User: What surface does my minibinder cover on its target, a DUF306 domain-containing protein?

Target: MKKIVALVALSMLMAGCVSNGKVSVNRDQLQHHRFVLESVNGKPVAAGKNAPELSFGEKMTVSGRMCNRFSGQGKLSDGELKVKDMAMTRMMCADPQLNELDHTISAMLKQGAQVDLTANQLTLATAEQTLMFRLADLVH

Starting binder: SRLIYEPLFIDDYEDDGITAIITGYKVRPDDAPEDDYNIAFYLNPKDKDGNIIEPSQINENEELHEKLFDRAVEVYKEVQQ

Computed backbone of the complex, before any changes:
Amino acid sequence: MKKIVALVALSMLMAGCVSNGKVSVNRDQLQHHRFVLESVNGKPVAAGKNAPELSFGEKMTVSGRMCNRFSGQGKLSDGELKVKDMAMTRMMCADPQLNELDHTISAMLKQGAQVDLTANQLTLATAEQTLMFRLADLVH
Amino acid sequence: SRLIYEPLFIDDYEDDGITAIITGYKVRPDDAPEDDYNIAFYLNPKDKDGNIIEPSQINENEELHEKLFDRAVEVYKEVQQ
Repeated sequence: MKKIVALVALSMLMAGCVSNGKVSVNRDQLQHHRFVLESVNGKPVAAGKNAPELSFGEKMTVSGRMCNRFSGQGKLSDGELKVKDMAMTRMMCADPQLNELDHTISAMLKQGAQVDLTANQLTLATAEQTLMFRLADLVH
Repeated sequence: SRLIYEPLFIDDYEDDGITAIITGYKVRPDDAPEDDYNIAFYLNPKDKDGNIIEPSQINENEELHEKLFDRAVEVYKEVQQ
């Protein structure tokens, strides 16, 4: 009896940690959520009223704002997010980090970024860049 | 590399006394395939008195920025058909 209980607990822990039935995040976990940027390559960014943000809409439309507002058609496949037809406004912010982030996010999403979602934290990563976001709202 | 700008639209925007000439372009490096592009929107708003609304004023006014962006997206979708 005690040995059987121990094996069941270990199996559930391993299953919960490893598979969850899927290897990657799915669209339902992203859609209708708004995420606020917290760090760039492990370096915290200042929180504020106009903090950079990323949102996912119907049919995986991806939208957001670093310095400029952008949107595009997202495709999520095997934990990789790619965006095509990305449209962005063209203005300069006083903060040079925001101007650089426009370039960074556009390049990451065009190339394809790995997506990881844990609790309230969204990570977008490529070989060159890692962006971490916090869940801000459940949007409808 | 050099950027190629292909004109897509020009739109005369007006709402609540704010005016803008919104333009859209396809933008790609000259060494990229034709289907490897981004879309660029240029906003160019003016206030009720006809004064240029500067980029910093647009960026600090999230409501205005969103309205102008949403209009640009709407026009872009129309020209794509």

Expert: It covers an exposed strand edge, pairing its third strand with target M86 through R90. Its helices meet target M91, C93, R65 and R69. All structures and binding outcomes here are computed, not measured.

User: Evaluate N38Y/E60G/E62Q. N38 hydrogen-bonds to target K110, E60 has no steady partner, and E62 touches target N50 and salt-bridges R65.

Expert: Predicted affinity is about the same, so the start remains the running best. Y38 and Y37 lose their bonds to target K110, while Q62 hydrogen-bonds to target R65 and R69, perhaps compensating.

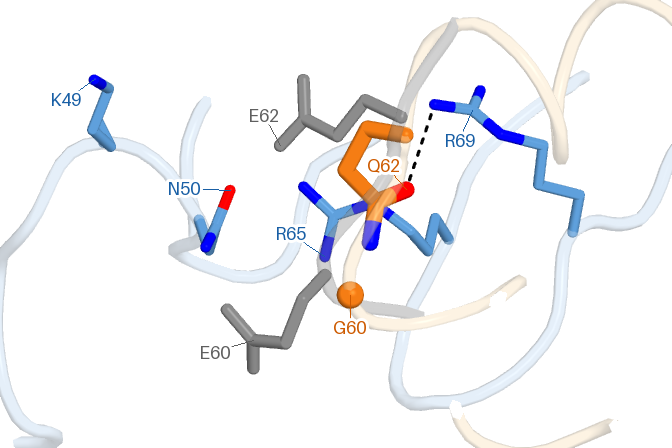
E62Q/E60G, old side chains gray and new orange, with target K49, N50, R65 and R69 in blue. In every panel, a dashed line is a polar contact in that particular model; some don't hold up in repeat predictions, and the text doesn't count them.

User: Does Y37F/F41H compromise recognition? Y37 bonds to target D85 and K110; F41 lies against target A87, M88 and T89.

Expert: Yes, predicted recognition suffers badly, and no reliable pose emerges. Removing a hydroxyl and making a hydrophobic contact polar may both contribute.

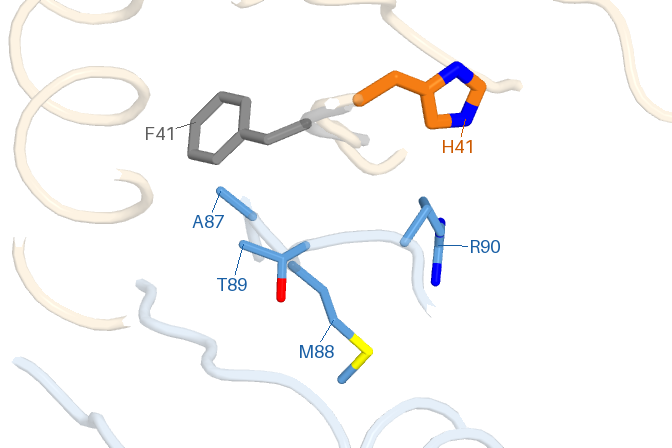
F41H overlaid on the earlier pose, with target A87 through R90.

User: If we make Y42L/N59G, do we lose affinity? Y42 touches target R90, and N59 target C93.

Expert: Yes, predicted affinity falls sharply. L42 reaches target R90 and M91, but G59 loses contact and the binder shifts. Glycine may loosen the first helix.

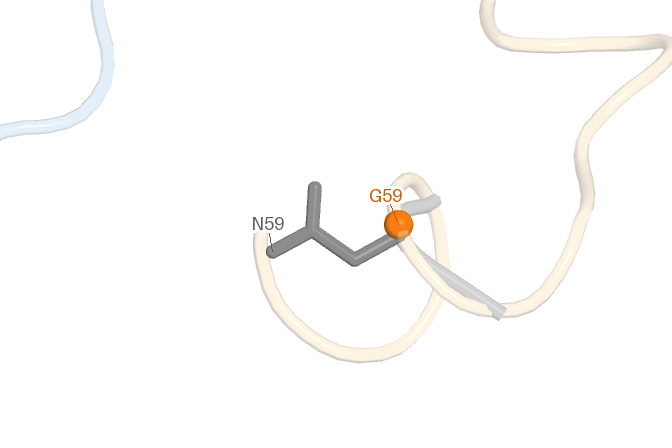
N59G, with the old binder overlaid on the new pose.

User: D36 salt-bridges target K110, F69 covers target R69, F70, S71 and T89, V73 grazes target S71, and E60 is free. Claim: D36Y/E60N/F69R/V73E beats the running best. Agree?

Expert: Disagree; it is predicted to bind far worse, with no dependable placement. One suspect is the new arginine, which would face target R69.

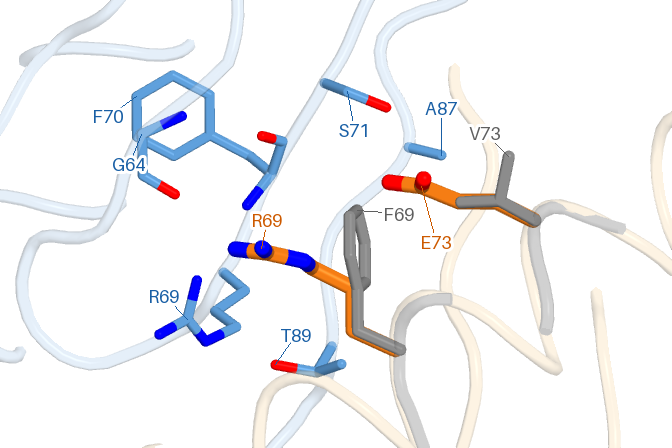
F69R/V73E overlaid on the earlier pose, with target R69, F70, S71 and T89.

User: How's binding affected by D36G/F41S, at the target K110 salt bridge and the paired strand?

Expert: Very negatively in the prediction, which yields no trustworthy complex. Glycine cannot form the bridge, and serine probably leaves the strand poorly packed.

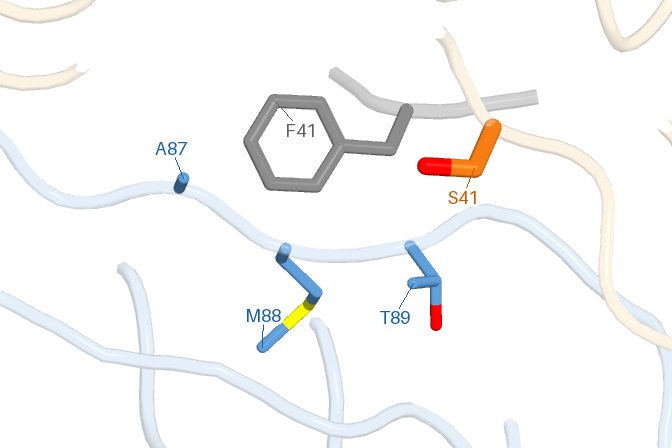
F41S with target A87, M88 and T89.

User: Evaluate I39M/E62D/H65Y/E66W. I39 pairs with the backbone of target M86 and M88. E62 meets target R65, and E66 target R69. H65 touches target N68, R69 and M91 and hydrogen-bonds to T89.

Expert: Predicted affinity decreases greatly. M39 keeps the pairing, and D62 and W66 reach both arginines, but Y65 retains only target M91. Losing histidine's hydrogen bond may matter, as may Y37's lost bonds.

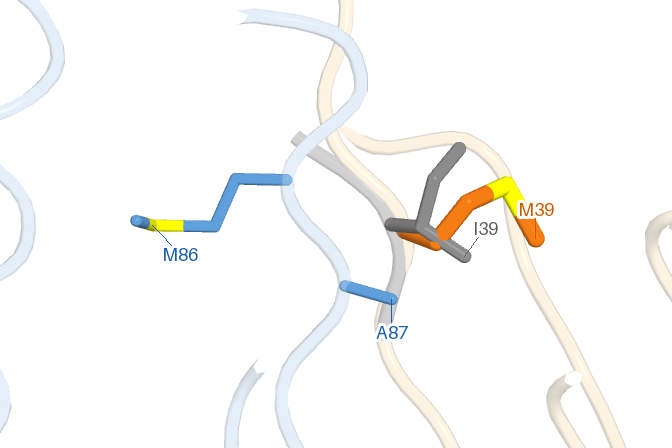
I39M with target M86 and A87.

User: Does Y37E/N59V/H65E compromise recognition? Their current target partners include D85, C93 and T89, respectively.

Expert: Yes, severely, as modelled. V59 touches target M91 and C93, and E65 trades target T89 for a salt bridge to R69. E37 sits near target D85, so repulsion is a plausible cost.

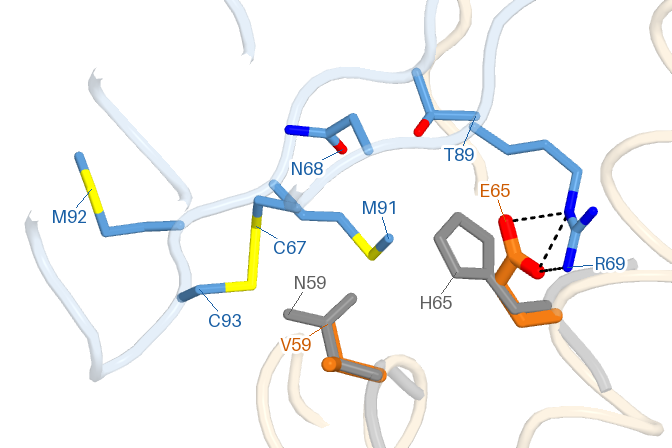
H65E/N59V with target R69, T89, M91 and C93.

User: If we make I39R/P55Q/E62K/F69Q, do we lose affinity? In order, these touch target A87, M91, R65 and F70.

Expert: Yes, expected affinity drops steeply, without a credible pose. Three nonpolar contacts turn polar and lysine would approach the target's arginines; any of these could hurt.

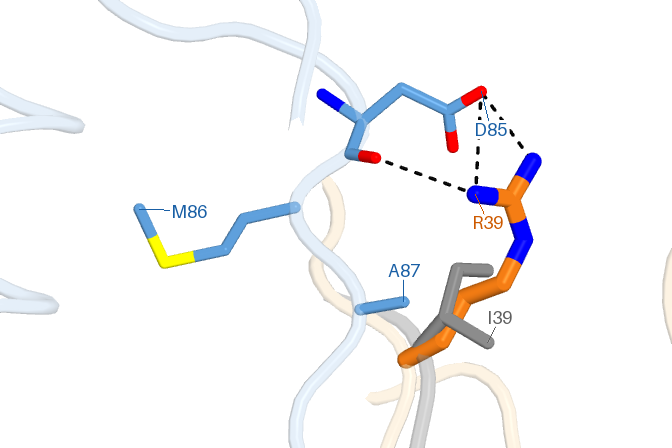
I39R with target D85, M86 and A87.

User: H65 and F69 both touch target R69 and T89. Claim: H65N/F69D binds better than the running best. Agree?

Expert: Disagree; predicted binding is far worse, and the placement is uncertain. Small polar groups probably cannot replace the packing of two rings.

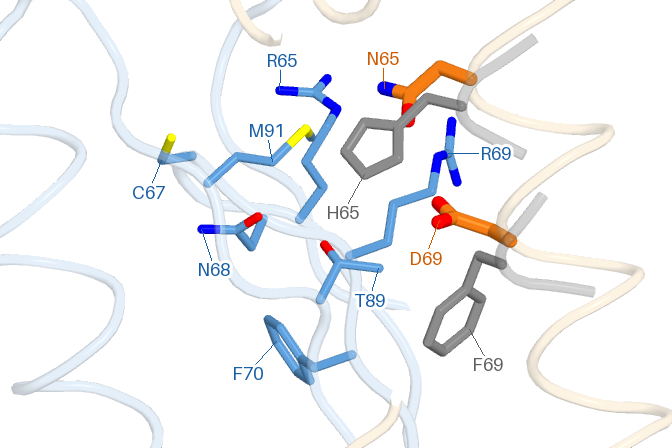
F69D/H65N overlaid on the earlier pose, with target R69, F70, T89 and M91.

User: How's binding affected by E62R/H65Q, replacing partners of target R65 and T89?

Expert: Negatively, by prediction. Binder R62 salt-bridges target E53 but nears target R65 and R69, which likely repel it. Q65 bonds to the backbone of target C67 instead of to T89.

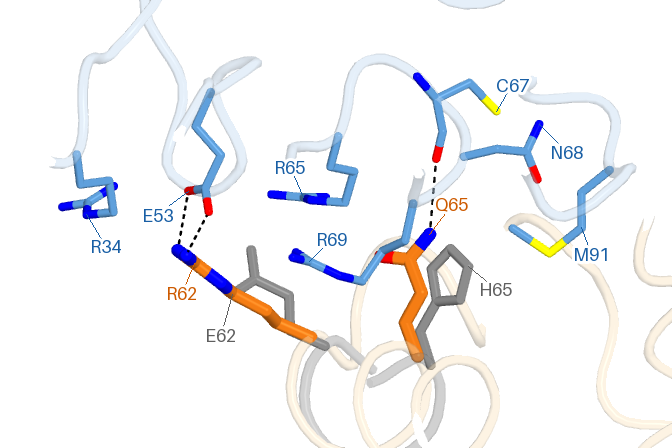
H65Q/E62R with target E53, R65, C67 and R69.

User: Evaluate I39W/P55M. I39 rests on target M86 and A87, and P55 on target M91.

Expert: Computed affinity decreases greatly. No reliable pose is available to explain why.

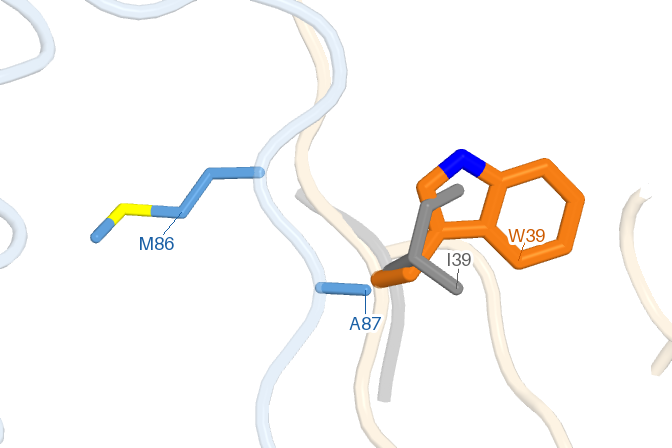
I39W with target M86 and A87.

User: Does N38T/I58P/E62D compromise recognition? N38 bonds to target K110, I58 touches target M91, and E62 bridges target R65.

Expert: No, predicted recognition improves, making this the running best. T38 keeps its bond, P58 touches target C93 and bonds through its backbone to N50, and D62 bridges target R65 and R69. Binder Y76 also gains a bond to target D85. The double bridge may help, though this step isolates no swap.

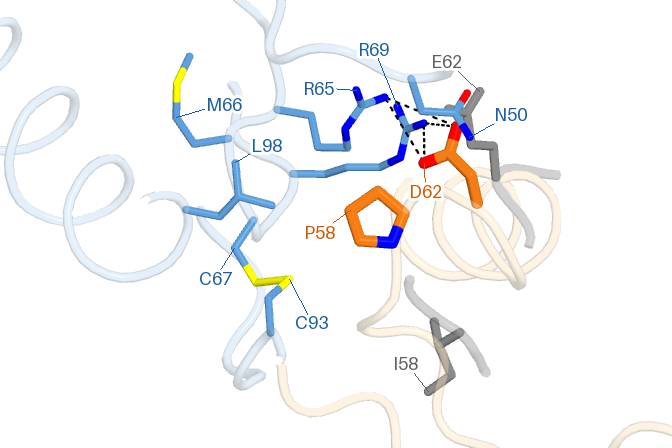
E62D/I58P with target N50, R65, R69 and C93.

User: If we add Y37H/I39F/P55Y/H65N, do we lose affinity? Their respective target contacts include D85, A87, M91 and T89.

Expert: Yes, predicted affinity falls. The first three keep those partners, but N65 only grazes target R69 and M91. That loss, with several hydrogen bonds elsewhere, probably contributes.

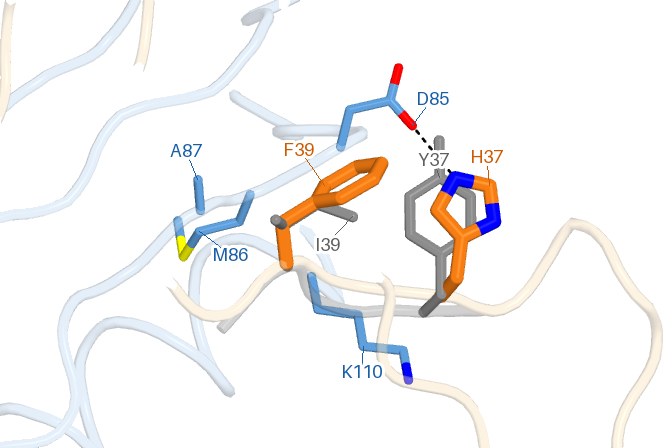
I39F/Y37H with target D85, M86, A87 and K110.

User: D12 has no steady partner, and T38 bonds to target K110. Claim: D12N/T38D beats the running best. Agree?

Expert: Disagree; modelled binding is far worse. Neither new residue holds a contact, the binder shifts, and D62 loses target R65. The contacts don't explain the shift.

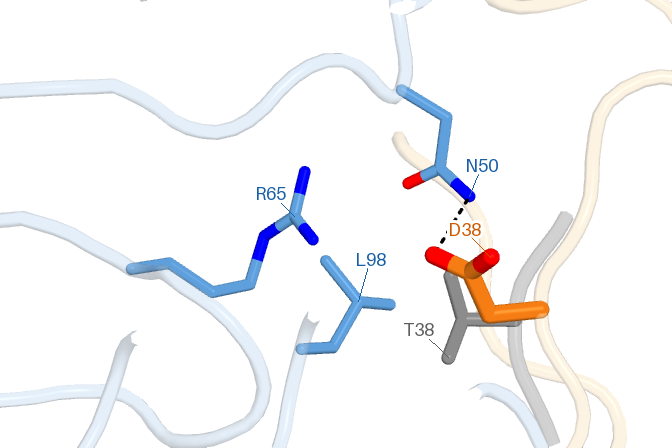
T38D, with the old binder overlaid on the new pose and target N50, R65 and L98.

User: How's binding affected by I39M/F41V? Both pair with the target strand and touch its A87.

Expert: It is predicted to weaken. Backbone pairing survives, but V41 leaves target A87 and Y37 loses target D85 and K110. Valine may be too short here.

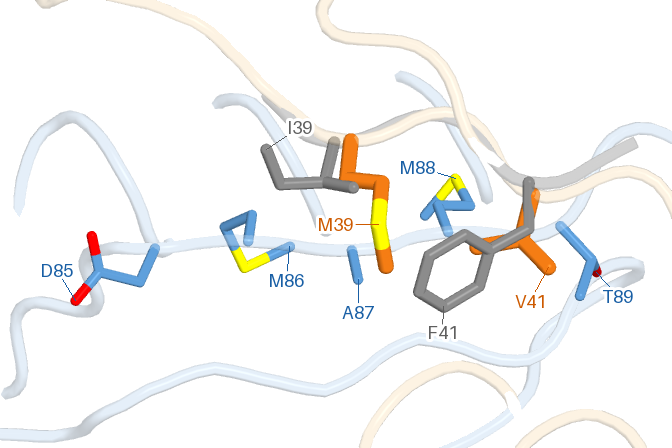
F41V/I39M with target D85 through T89.

User: Evaluate A40F/N59L. A40 touches target R90; N59 now just brushes target K49 and N50.

Expert: Predicted affinity increases, and both swaps carry forward. F40 lies against target M88 and R90, L59 against target C67, M91 and C93, and P58 moves to target M91. Leucine plausibly suits that nonpolar, sulfur-rich patch, though either swap could be responsible.

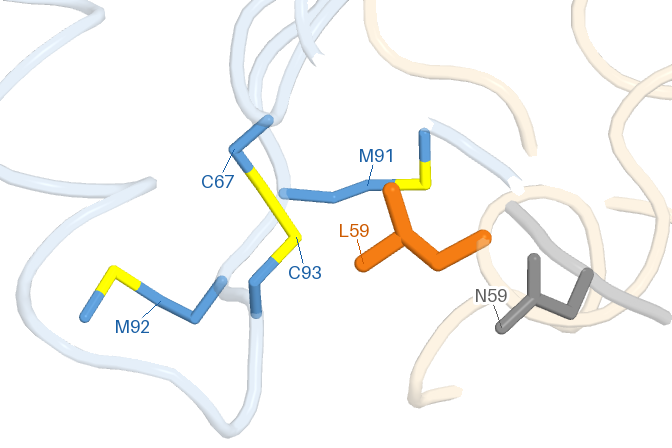
N59L, with the old binder overlaid on the new pose and target C67, M91, M92 and C93.

User: Does I39W/F40S compromise recognition? I39 touches target A87, and F40 target M88 and R90.

Expert: Yes, predicted recognition is much poorer. W39 stays paired and S40 bonds to target R90, but Y37 and Y76 lose their bonds to target D85. Tryptophan's bulk may disturb that corner.

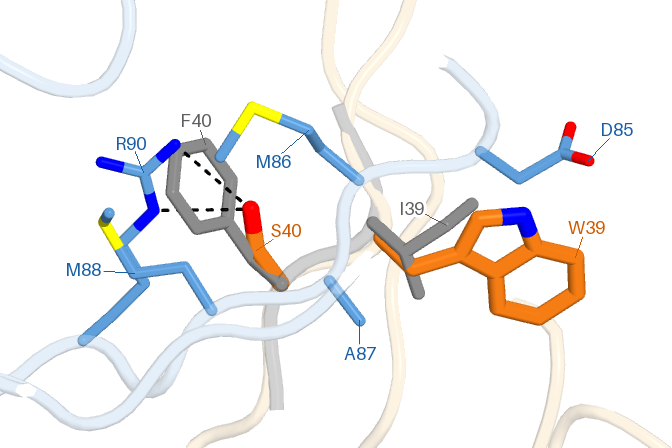
I39W/F40S with target D85, A87, M88 and R90.

User: If we make F40A/F41L/P58I/E66L, do we lose affinity? F40 and F41 cover target A87 through R90, P58 touches target M91, and E66 target R69.

Expert: No, we gain predicted affinity, and this becomes the running best. A40 keeps target R90, L41 fits against target A87, M88 and T89, I58 and P55 touch target M91, and L66 meets target R69. Better nonpolar fit is plausible, but no swap is isolated.

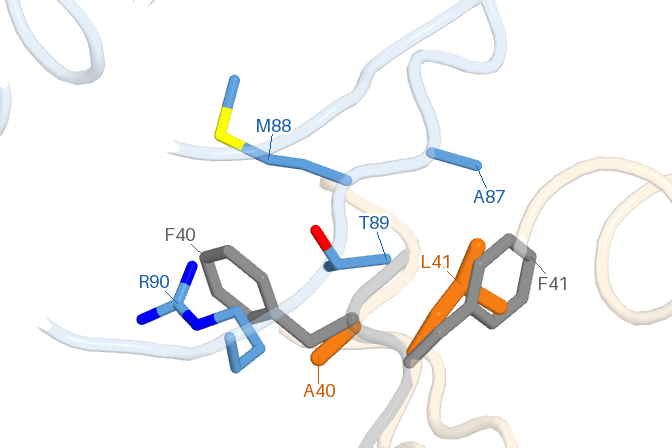
F41L/F40A with target A87 through R90.

User: Which design is best overall, and what does this target want?

Expert: The best carries N38T/F41L/N59L/E62D/E66L, with positions 40 and 58 back to their original residues. It is predicted to bind far better than the start, with a confidently modelled interface.

Final binder: SRLIYEPLFIDDYEDDGITAIITGYKVRPDDAPEDDYTIALYLNPKDKDGNIIEPSQILENDELHLKLFDRAVEVYKEVQQ

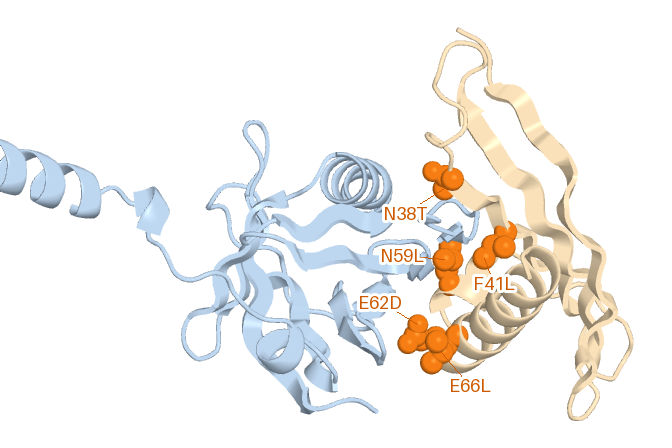
The final complex, target pale blue and binder pale orange, with changed side chains as orange spheres.

The predictions favor a binder strand paired with target M86 through R90, carrying isoleucine at 39 and leucine or phenylalanine at 41. Beside it, D36, Y37 and T38 supply polar partners for target D85 and K110. In the helices, they favor nonpolar P55, I58 and L59 around target M91, aspartate at 62 facing the two arginines, and H65, L66 and F69 over target R69, with the histidine bonded to target T89.

They disfavor positive charge at binder position 62, acids at 37 or 38, bulky residues at 39, small or polar residues at 41 or 69, glycine at 59, and replacing H65. Every step combines swaps, so each of these preferences is an inference.